A lone lysine, the only positively charged residue at the binding site, sits in a strand of the target, a PqqD family protein from Methanosarcina mazei. The site combines that strand with neighboring helices and loops, and the binder is a nanobody.

Target sequence: MSSNSEKEKMESYFYKIKSKRPEITALAWMADSHYNNIIIKIEGTGVKIVLDSIESSIWKLIFEGFITAEQLINFADENGFDMEKTVRILYNMEKEKIISLRSNSIWNEEV

Starting nanobody: QVQLQESGGGLVQAGGSLRLSCAASGTTIGILITGWYRQAPGKERELVASITIDGSTNYADSVKGRFTISRDNAKNTVYLQMNSLKPEDTAVYYCAVGRTKTLSGRYIYDYWGQGTQVTVSS

Predicted starting complex, target first:
């Protein structure tokens, strides 16, 4: 449940990451077709993260390789996913170290 | 076979303290997410505290600042230090372990102990 403090935290986070490129850093993950869920194994611990339907959709978008976090968030919004929730999902994925937010290369080329 | 044995419950006066222990066998708690839950009569079981493999902790708002979860990997035991106890803390306390969590941090537990009663009198 969001508070004003949590909303401000997510807004600050969004401005920090919007020009960065999300990339998957987890080494082992799978799609569970029965539940339409992504299951991610945390390297070195054996802990699993189970993504819900919306989170799994965001994960697949990251896997497909959007240019920036802002572009991903806008695309998600155009497809009916709440922008603030999408930002929170990215925050949690970075916190869990299953994605990284990358700056552009020194040549400013698409990765 | 994984087994969890809680101990340390009992009757205590309001304002008092108890330390609950959860000894694990058949598994290594250092590779598991562990947590304490409680259930008062007629109520749903609720999360009290949890600790991840890397030592990150989470607490229910009702116990923040009063309860501390900790882990001793050498003894394969997880603890719940309960200070400033209140009558509303009265419940059966269960420890639980698992390897799965949601992205938001809610744990899914595979194994549960039988519980230990904590009763806080006013």
């Amino acid at each position: 449940m969001s508070s004003n403090s949590e909303k401000e935290k997510m807004e600050s986070y969004f401005y920090k990451i919007k020009s960065k490129r999300p990339e998957i850093t987890a080494l082992a993950w799978m799609a569970d077709s029965h539940y339409n869920n992504i299951i991610i194994k945390i390297e070195g611990t054996g802990v699993k993260i189970v993504l819900d339907s919306i989170e799994s959709s965001i994960w697949k978008l990251i896997f497909e390789g959007f240019i920036t976090a802002e572009q991903l968030i806008n695309f998600a919004d155009e497809n009916g996913f709440d922008m603030e929730k999408t930002v929170r999902i990215l925050y949690n994925m970075e916190k869990e170290k299953i994605i990284s937010l990358r700056s552009n290369s020194i040549w400013n080329e698409e990765v | 076979q994984v087994q969890l044995q809680e101990s340390g419950g009992g009757l205590v006066q309001a304002g008092g303290s108890l330390r609950l222990s959860c000894a694990a066998s058949g598994t290594t708690i250092g590779i598991l997410i562990t947590g304490w839950y409680r259930q008062a009569p007629g109520k749903e079981r609720e999360l009290v505290a949890s600790i991840t493999i890397d030592g990150s902790t989470n607490y229910a708002d009702s116990v923040k600042g009063r309860f501390t979860i900790s882990r001793d990997n050498a003894k394969n035991t997880v603890y719940l230090q309960m200070n400033s106890l209140k009558p509303e803390d009265t419940a059966v306390y269960y420890c639980a372990v698992g390897r799965t969590k949601t992205l938001s941090g809610r744990y899914i537990y595979d194994y549960w102990g039988q519980g230990t009663q904590v009763t806080v009198s006013s």

All structures and binding outcomes here come from computational prediction, not from experiment. Numbering runs sequentially along each chain rather than following an antibody scheme.

At the start, the binder's CDR3 loop runs along the target strand, making backbone hydrogen bonds to that lysine, K48, and to V50. Binder L103 lies between the strand and the helices, while binder I33 in CDR1 and I53 in CDR2 rest against target V47. Replacements are always in the binder, and the residues they contact are the target's. Each variant is compared with the baseline, the best design so far.

## Variant 1: positions 99 and 103

What do R99Y and L103S do? R99 bonds backbone to backbone with K48, and L103 nestles among target I49, L51, E55, I89, N92 and M93.

Result: The pair is predicted to diminish binding sharply, and no reliable pose emerges. Small, polar serine probably cannot fill leucine's largely hydrophobic pocket, though tyrosine may share the blame.

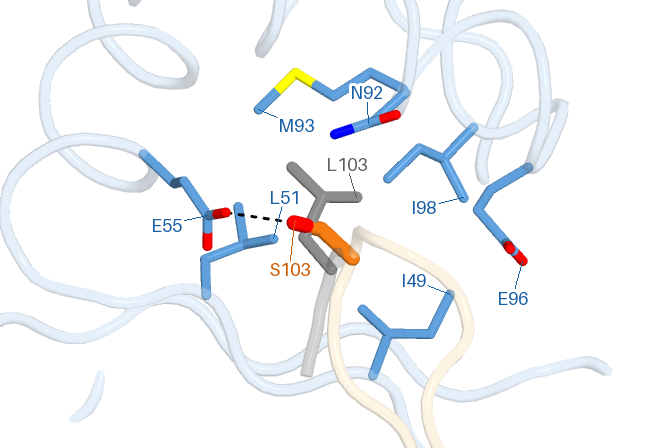
L103S near target I49, L51 and M93, with the old side chain gray, the new one orange and target residues blue. Throughout, dashed lines are the polar contacts of just the one model drawn; the text goes by what most predictions agree on, which may be fewer bonds.

## Variant 2: all three CDRs

How do I31E, I53L and L103H fare? I31 grazes T45, I53 rests on T45 and V47, and L103 fills the pocket.

Result: This variant is predicted to bind far more weakly, with its placement uncertain. A polar ring may suit the pocket poorly, but the three effects cannot be separated.

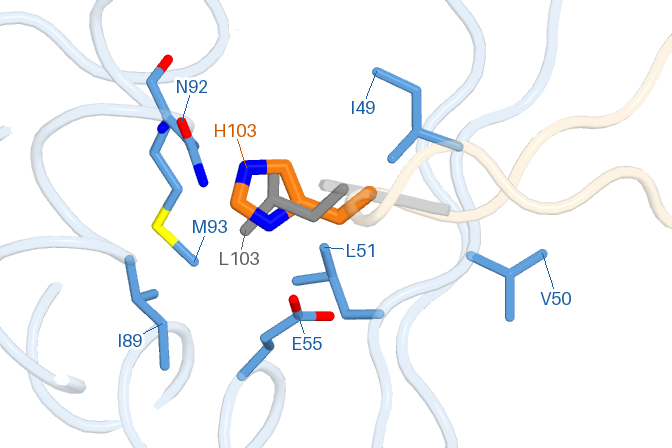
L103H with target I49, L51, I89 and M93.

## Variant 3: positions 103 and 104

What about L103Q with S104P? Beside the pocket-filling L103, S104 only brushes N92.

Result: The change is predicted to diminish binding greatly, leaving no trustworthy pose. Glutamine brings an amide into nonpolar surroundings and proline restricts the backbone; either could be responsible.

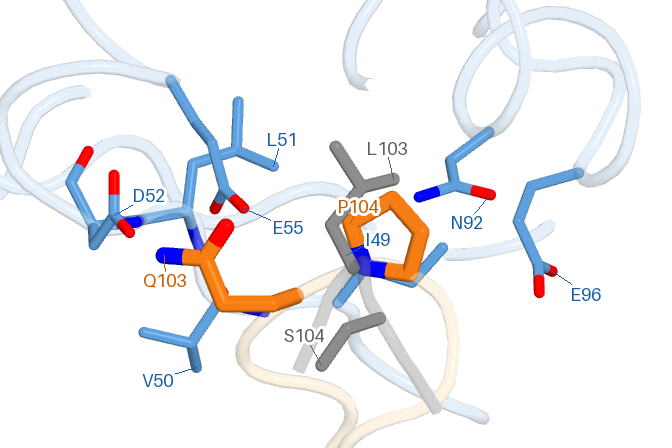
L103Q and S104P overlaid on the baseline's pose, near target L51, E55 and N92.

## Variant 4: glycine and phenylalanine

What follows from R99G and L103F? R99 pairs with the backbone of K48, and L103 sits between strand and helices.

Result: The nanobody is predicted to bind much more weakly and cannot be placed with confidence. Phenylalanine is hydrophobic but perhaps too bulky, and glycine may loosen the paired backbone.

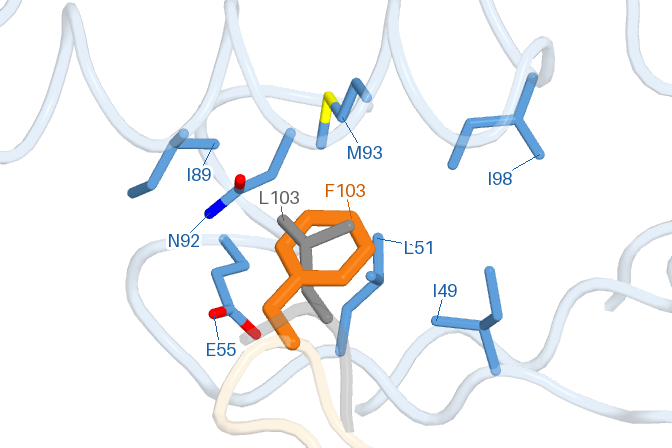
L103F among target I49, L51, I89 and M93.

## Variant 5: three CDR3 positions

How does the loop respond to R99T, T100E and L103V? R99 bonds to K48, T100 leans on V50, and L103 reaches across the pocket to I89.

Result: These replacements are predicted to diminish binding. T99 keeps the backbone bond and E100 lies against K48 and V50. V103 retains most of the pocket contacts but misses I89, so a shallower fit may contribute.

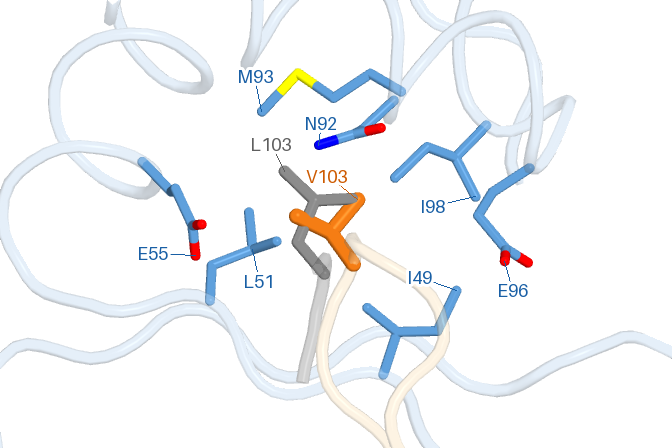
L103V with target I49, L51, N92 and M93.

## Variant 6: positions 101 and 103

What happens with K101V and L103I? K101 makes backbone bonds to K48 and V50, lies on I49 and forms a salt bridge with E96; L103 occupies the pocket.

Result: The variant is predicted to bind far more weakly, without a dependable pose. Valine cannot form the salt bridge, and isoleucine branches closer to the backbone than leucine, which may spoil the fit.

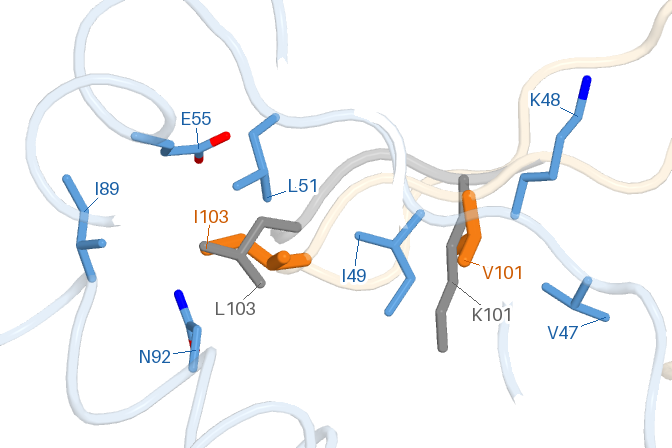
L103I and K101V near target K48, I49, L51 and I89.

## Variant 7: positions 53 and 100

What is the effect of I53S and T100Y? I53 contacts T45 and V47, while T100 contacts V50.

Result: Together they are predicted to boost binding, and this variant becomes the baseline. S53 only skims T45, whereas Y100 spreads over I39, K48 and V50. The broader coverage may help, but so may the smaller residue at 53.

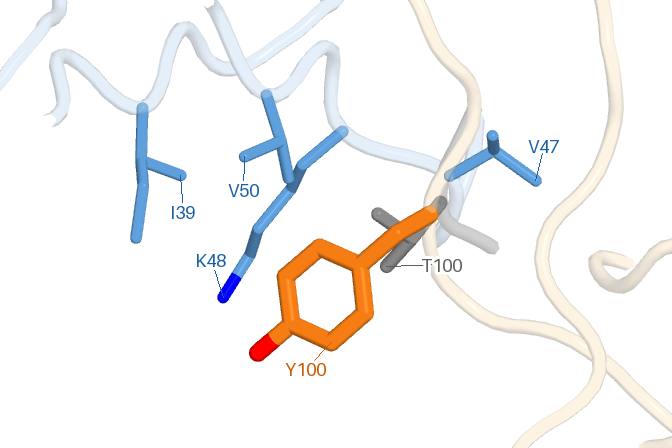
T100Y beside target I39, K48 and V50.

## Variant 8: positions 99 and 102

How do R99I and T102F compare with this baseline? R99 bonds to the K48 backbone, and T102 lightly touches I49 and V50.

Result: They are predicted to diminish binding severely, and the pose becomes unreliable. A large ring might crowd the strand pairing, though isoleucine's part is unknown.

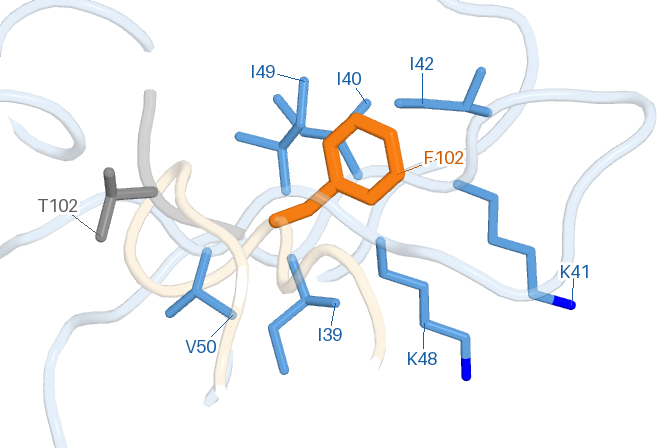
T102F overlaid on the baseline's pose, near target K48, I49 and V50.

## Variant 9: positions 98 and 102

What do G98K and T102G bring? G98 has no consistent target contact, and T102 just grazes I49 and V50.

Result: This nanobody is predicted to bind much more weakly, with no credible pose. Such light contacts do not explain the loss; removing one glycine and adding another may alter the loop's shape.

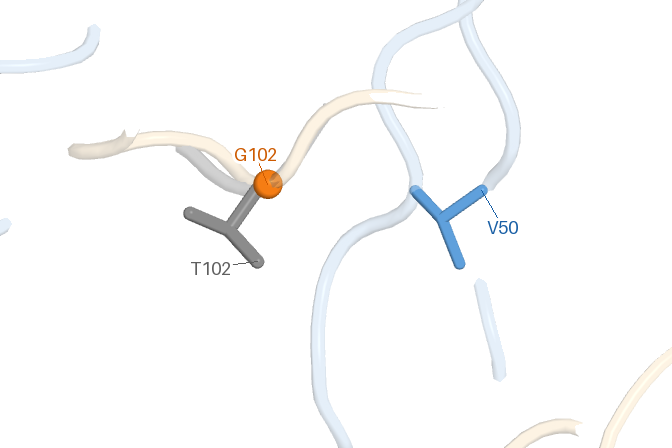
T102G next to target V50.

## Variant 10: positions 29, 99 and 100

What comes of I29H, R99H and Y100T? I29 has no lasting contact, R99 pairs with K48, and Y100 covers I39, K48 and V50.

Result: The combination is predicted to bind more tightly and is carried forward. H29 meets T45, H99 keeps the backbone bond, and T100 touches K48 and V50. Target V47 now contacts binder L32 instead of I33 and K101. A resettled CDR1 may account for the gain, and tyrosine at 100 is evidently dispensable here.

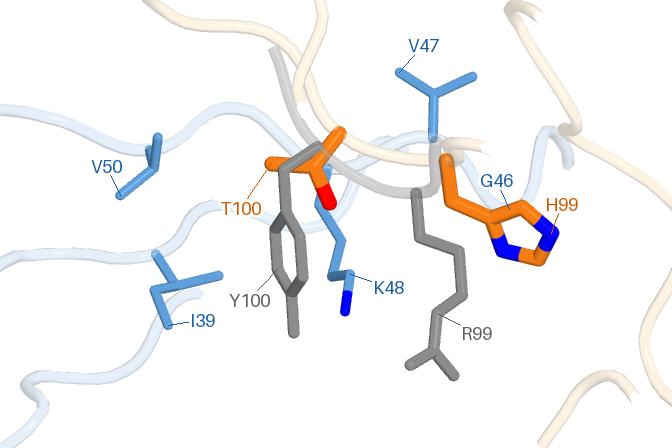
Y100T and R99H with target G46, V47, K48 and V50.

## Variant 11: positions 30, 101 and 103

How do G30K, K101R and L103V perform? G30 now has a backbone bond to T45, K101 holds the strand and E96, and L103 fills the pocket.

Result: The set is predicted to diminish binding substantially. K30 and R101 preserve the old interactions, and binder H29 gains contact with G46. Valine again falls short of I89, a plausible cause, although the other replacements may also cost something.

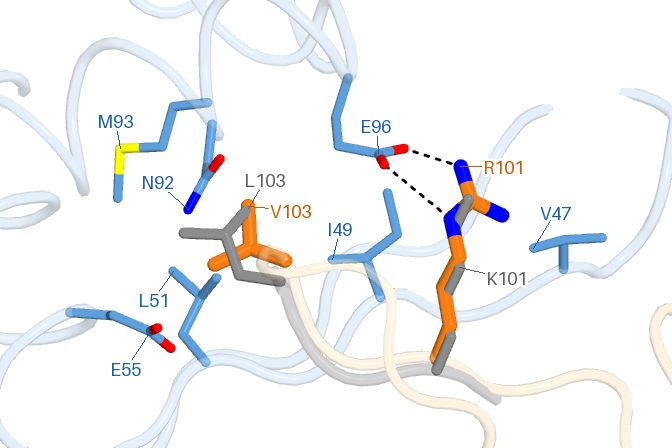
L103V and K101R near target I49, L51, M93 and E96.

## Variant 12: positions 32 and 103

What about L32R and L103A? L32 rests on V47, and L103 spans the pocket from I49 to I89.

Result: The variant is predicted to bind far more weakly, and its position is unresolved. Alanine would leave the pocket mostly empty, while arginine brings charge to a hydrophobic contact.

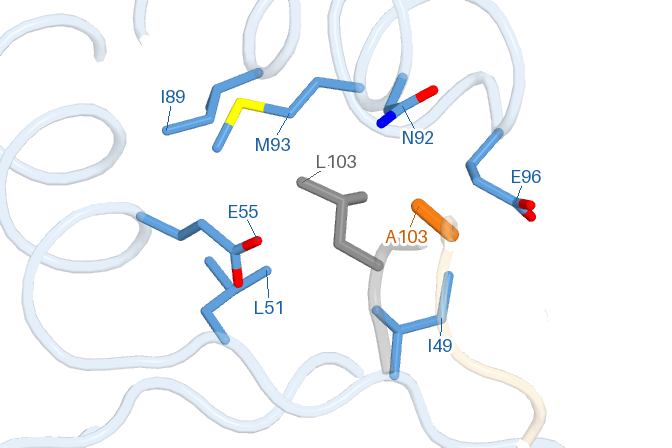
L103A overlaid on the baseline's pose, among target I49, L51, I89 and M93.

## Variant 13: methionine and valine

What do L103M and S104V change? L103 sits in the pocket, with S104 brushing N92.

Result: This pair is predicted to bind more weakly. M103 keeps the pocket contacts except I89, V104 has no steady contact, and binder H99 gains a hydrogen bond to the G46 backbone. Flexible methionine may fill the space less snugly than leucine.

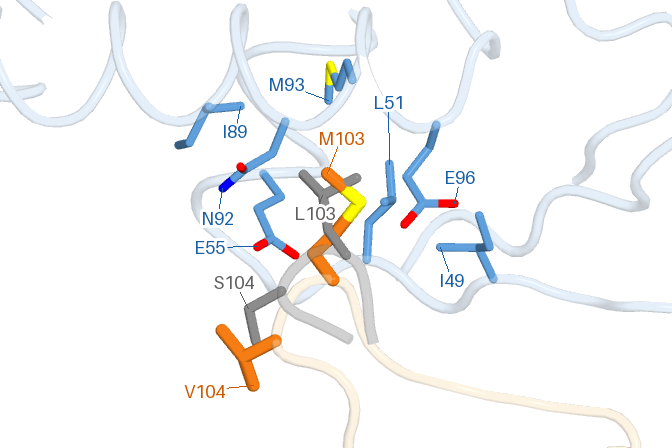
L103M and S104V near target L51, I89, N92 and M93.

## Variant 14: positions 28 and 34

What is the effect of T28I and T34S in CDR1? Neither threonine touches the target consistently.

Result: The two are predicted to boost binding and join the baseline. Neither new residue makes steady contact, but binder H99 gains a hydrogen bond to the G46 backbone. The benefit may be indirect, and that bond alone is no guarantee, since variant 13 also has it.

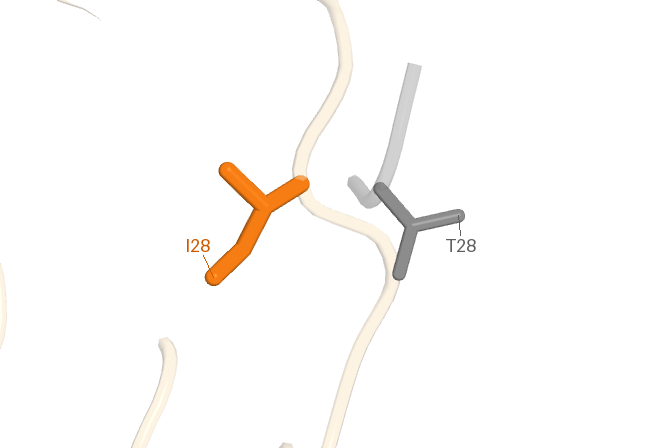
T28I, with no target residue near enough to be drawn.

## Variant 15: positions 30, 100 and 108

How do G30R, T100S and I108T fare? G30 bonds to the T45 backbone, T100 lies on K48 and V50, and I108 skims V50.

Result: They are predicted to diminish binding sharply. R30 keeps the bond and adds packing on T45 and V47, and binder H99 leans on K48. However, S100 barely reaches the strand and T108 loses steady contact, so thinner cover over V50 may outweigh those additions.

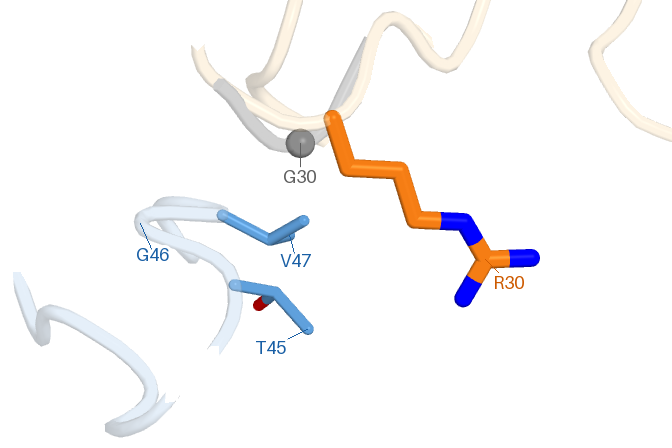
G30R beside target T45, G46 and V47.

## Variant 16: positions 32 and 104

What follows from L32Y and S104G? L32 contacts V47, and S104 lightly touches N92.

Result: The nanobody is predicted to bind much more weakly. Y32 still meets V47, but G104 has no steady contact, and binder H99 trades its G46 bond for packing on K48. The larger ring may displace its neighbors, or glycine may slacken the loop beside L103.

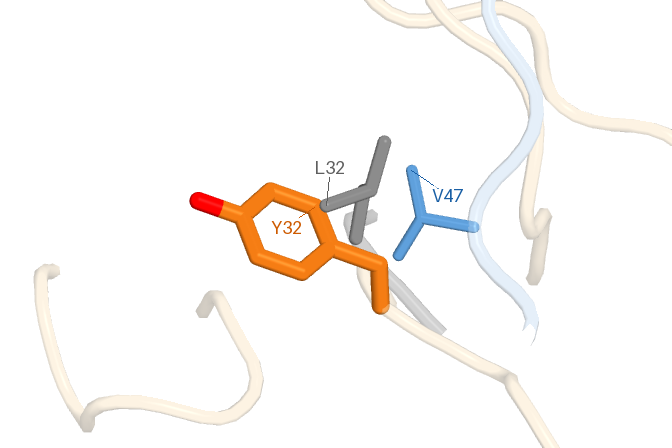
L32Y against target V47.

## Variant 17: positions 103 and 108

What happens with L103Q and I108L? L103 fills the pocket, and I108 grazes V50.

Result: These are predicted to diminish binding greatly. L108 grazes V50 as before. Q103 hydrogen-bonds to N92 and the I89 backbone but loses packing on I49, I89 and M93, suggesting that polar bonds repay little of the lost hydrophobic fit.

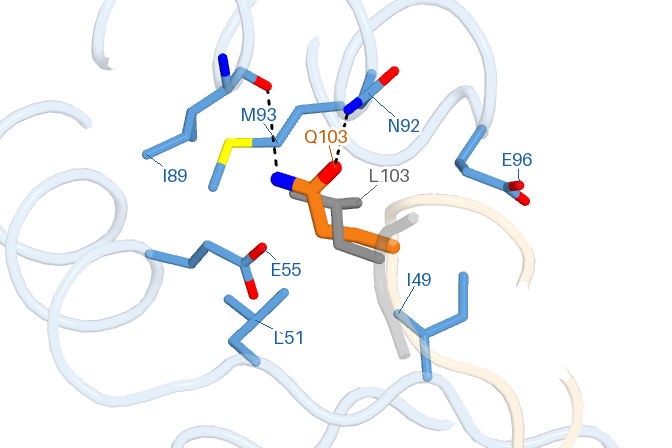
L103Q with target I49, I89, N92 and M93.

## Variant 18: positions 29 and 99

What do H29V and H99D do? H29 now only brushes T45 and G46, while H99 bonds to the backbones of G46 and K48.

Result: The variant is predicted to bind more weakly. V29 makes the same light contacts. D99 keeps the K48 backbone bond and adds packing and a salt bridge there, but loses the G46 bond. An exposed charge pair may be too weak to compensate.

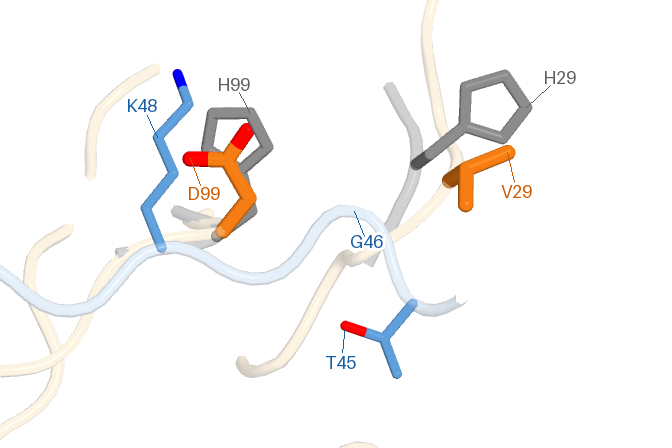
H99D and H29V near target T45, G46 and K48.

## What the target wants

The best design is variant 14, which carries T28I, I29H, T34S, I53S and R99H. It has a confidently modelled interface and is predicted to bind far more tightly than the start.

Final nanobody: QVQLQESGGGLVQAGGSLRLSCAASGTIHGILISGWYRQAPGKERELVASITSDGSTNYADSVKGRFTISRDNAKNTVYLQMNSLKPEDTAVYYCAVGHTKTLSGRYIYDYWGQGTQVTVSS

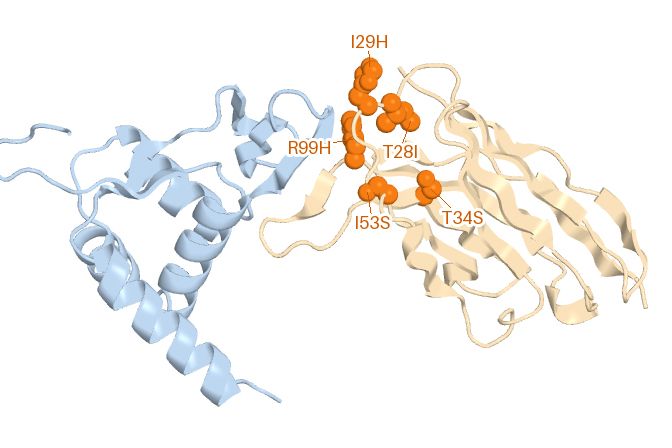
The final complex, with the target pale blue, the binder pale orange and side chains that differ from the start as orange spheres.

The predictions favor a CDR3 that pairs with the target strand through the backbones of binder 99 and 101 and places leucine at 103, among target I49, L51, I89 and M93. Every variant replacing that leucine is predicted to bind more weakly, though each carries other replacements too.

Around this core, they favor binder H99 for its bond to G46, lysine at 101 opposite E96, and threonine or tyrosine at 100 to cover V50. In CDR1, glycine at 30 pairs with T45 and leucine at 32 rests on V47. The predicted gains all leave binder 101 to 104 intact and include changes in CDR1 or CDR2.

The predictions argue against shrinking, enlarging or adding polarity at 103, thinning the cover over V50, and introducing glycine or proline into CDR3. An added salt bridge or hydrogen bond is not expected to pay when it displaces an existing fit.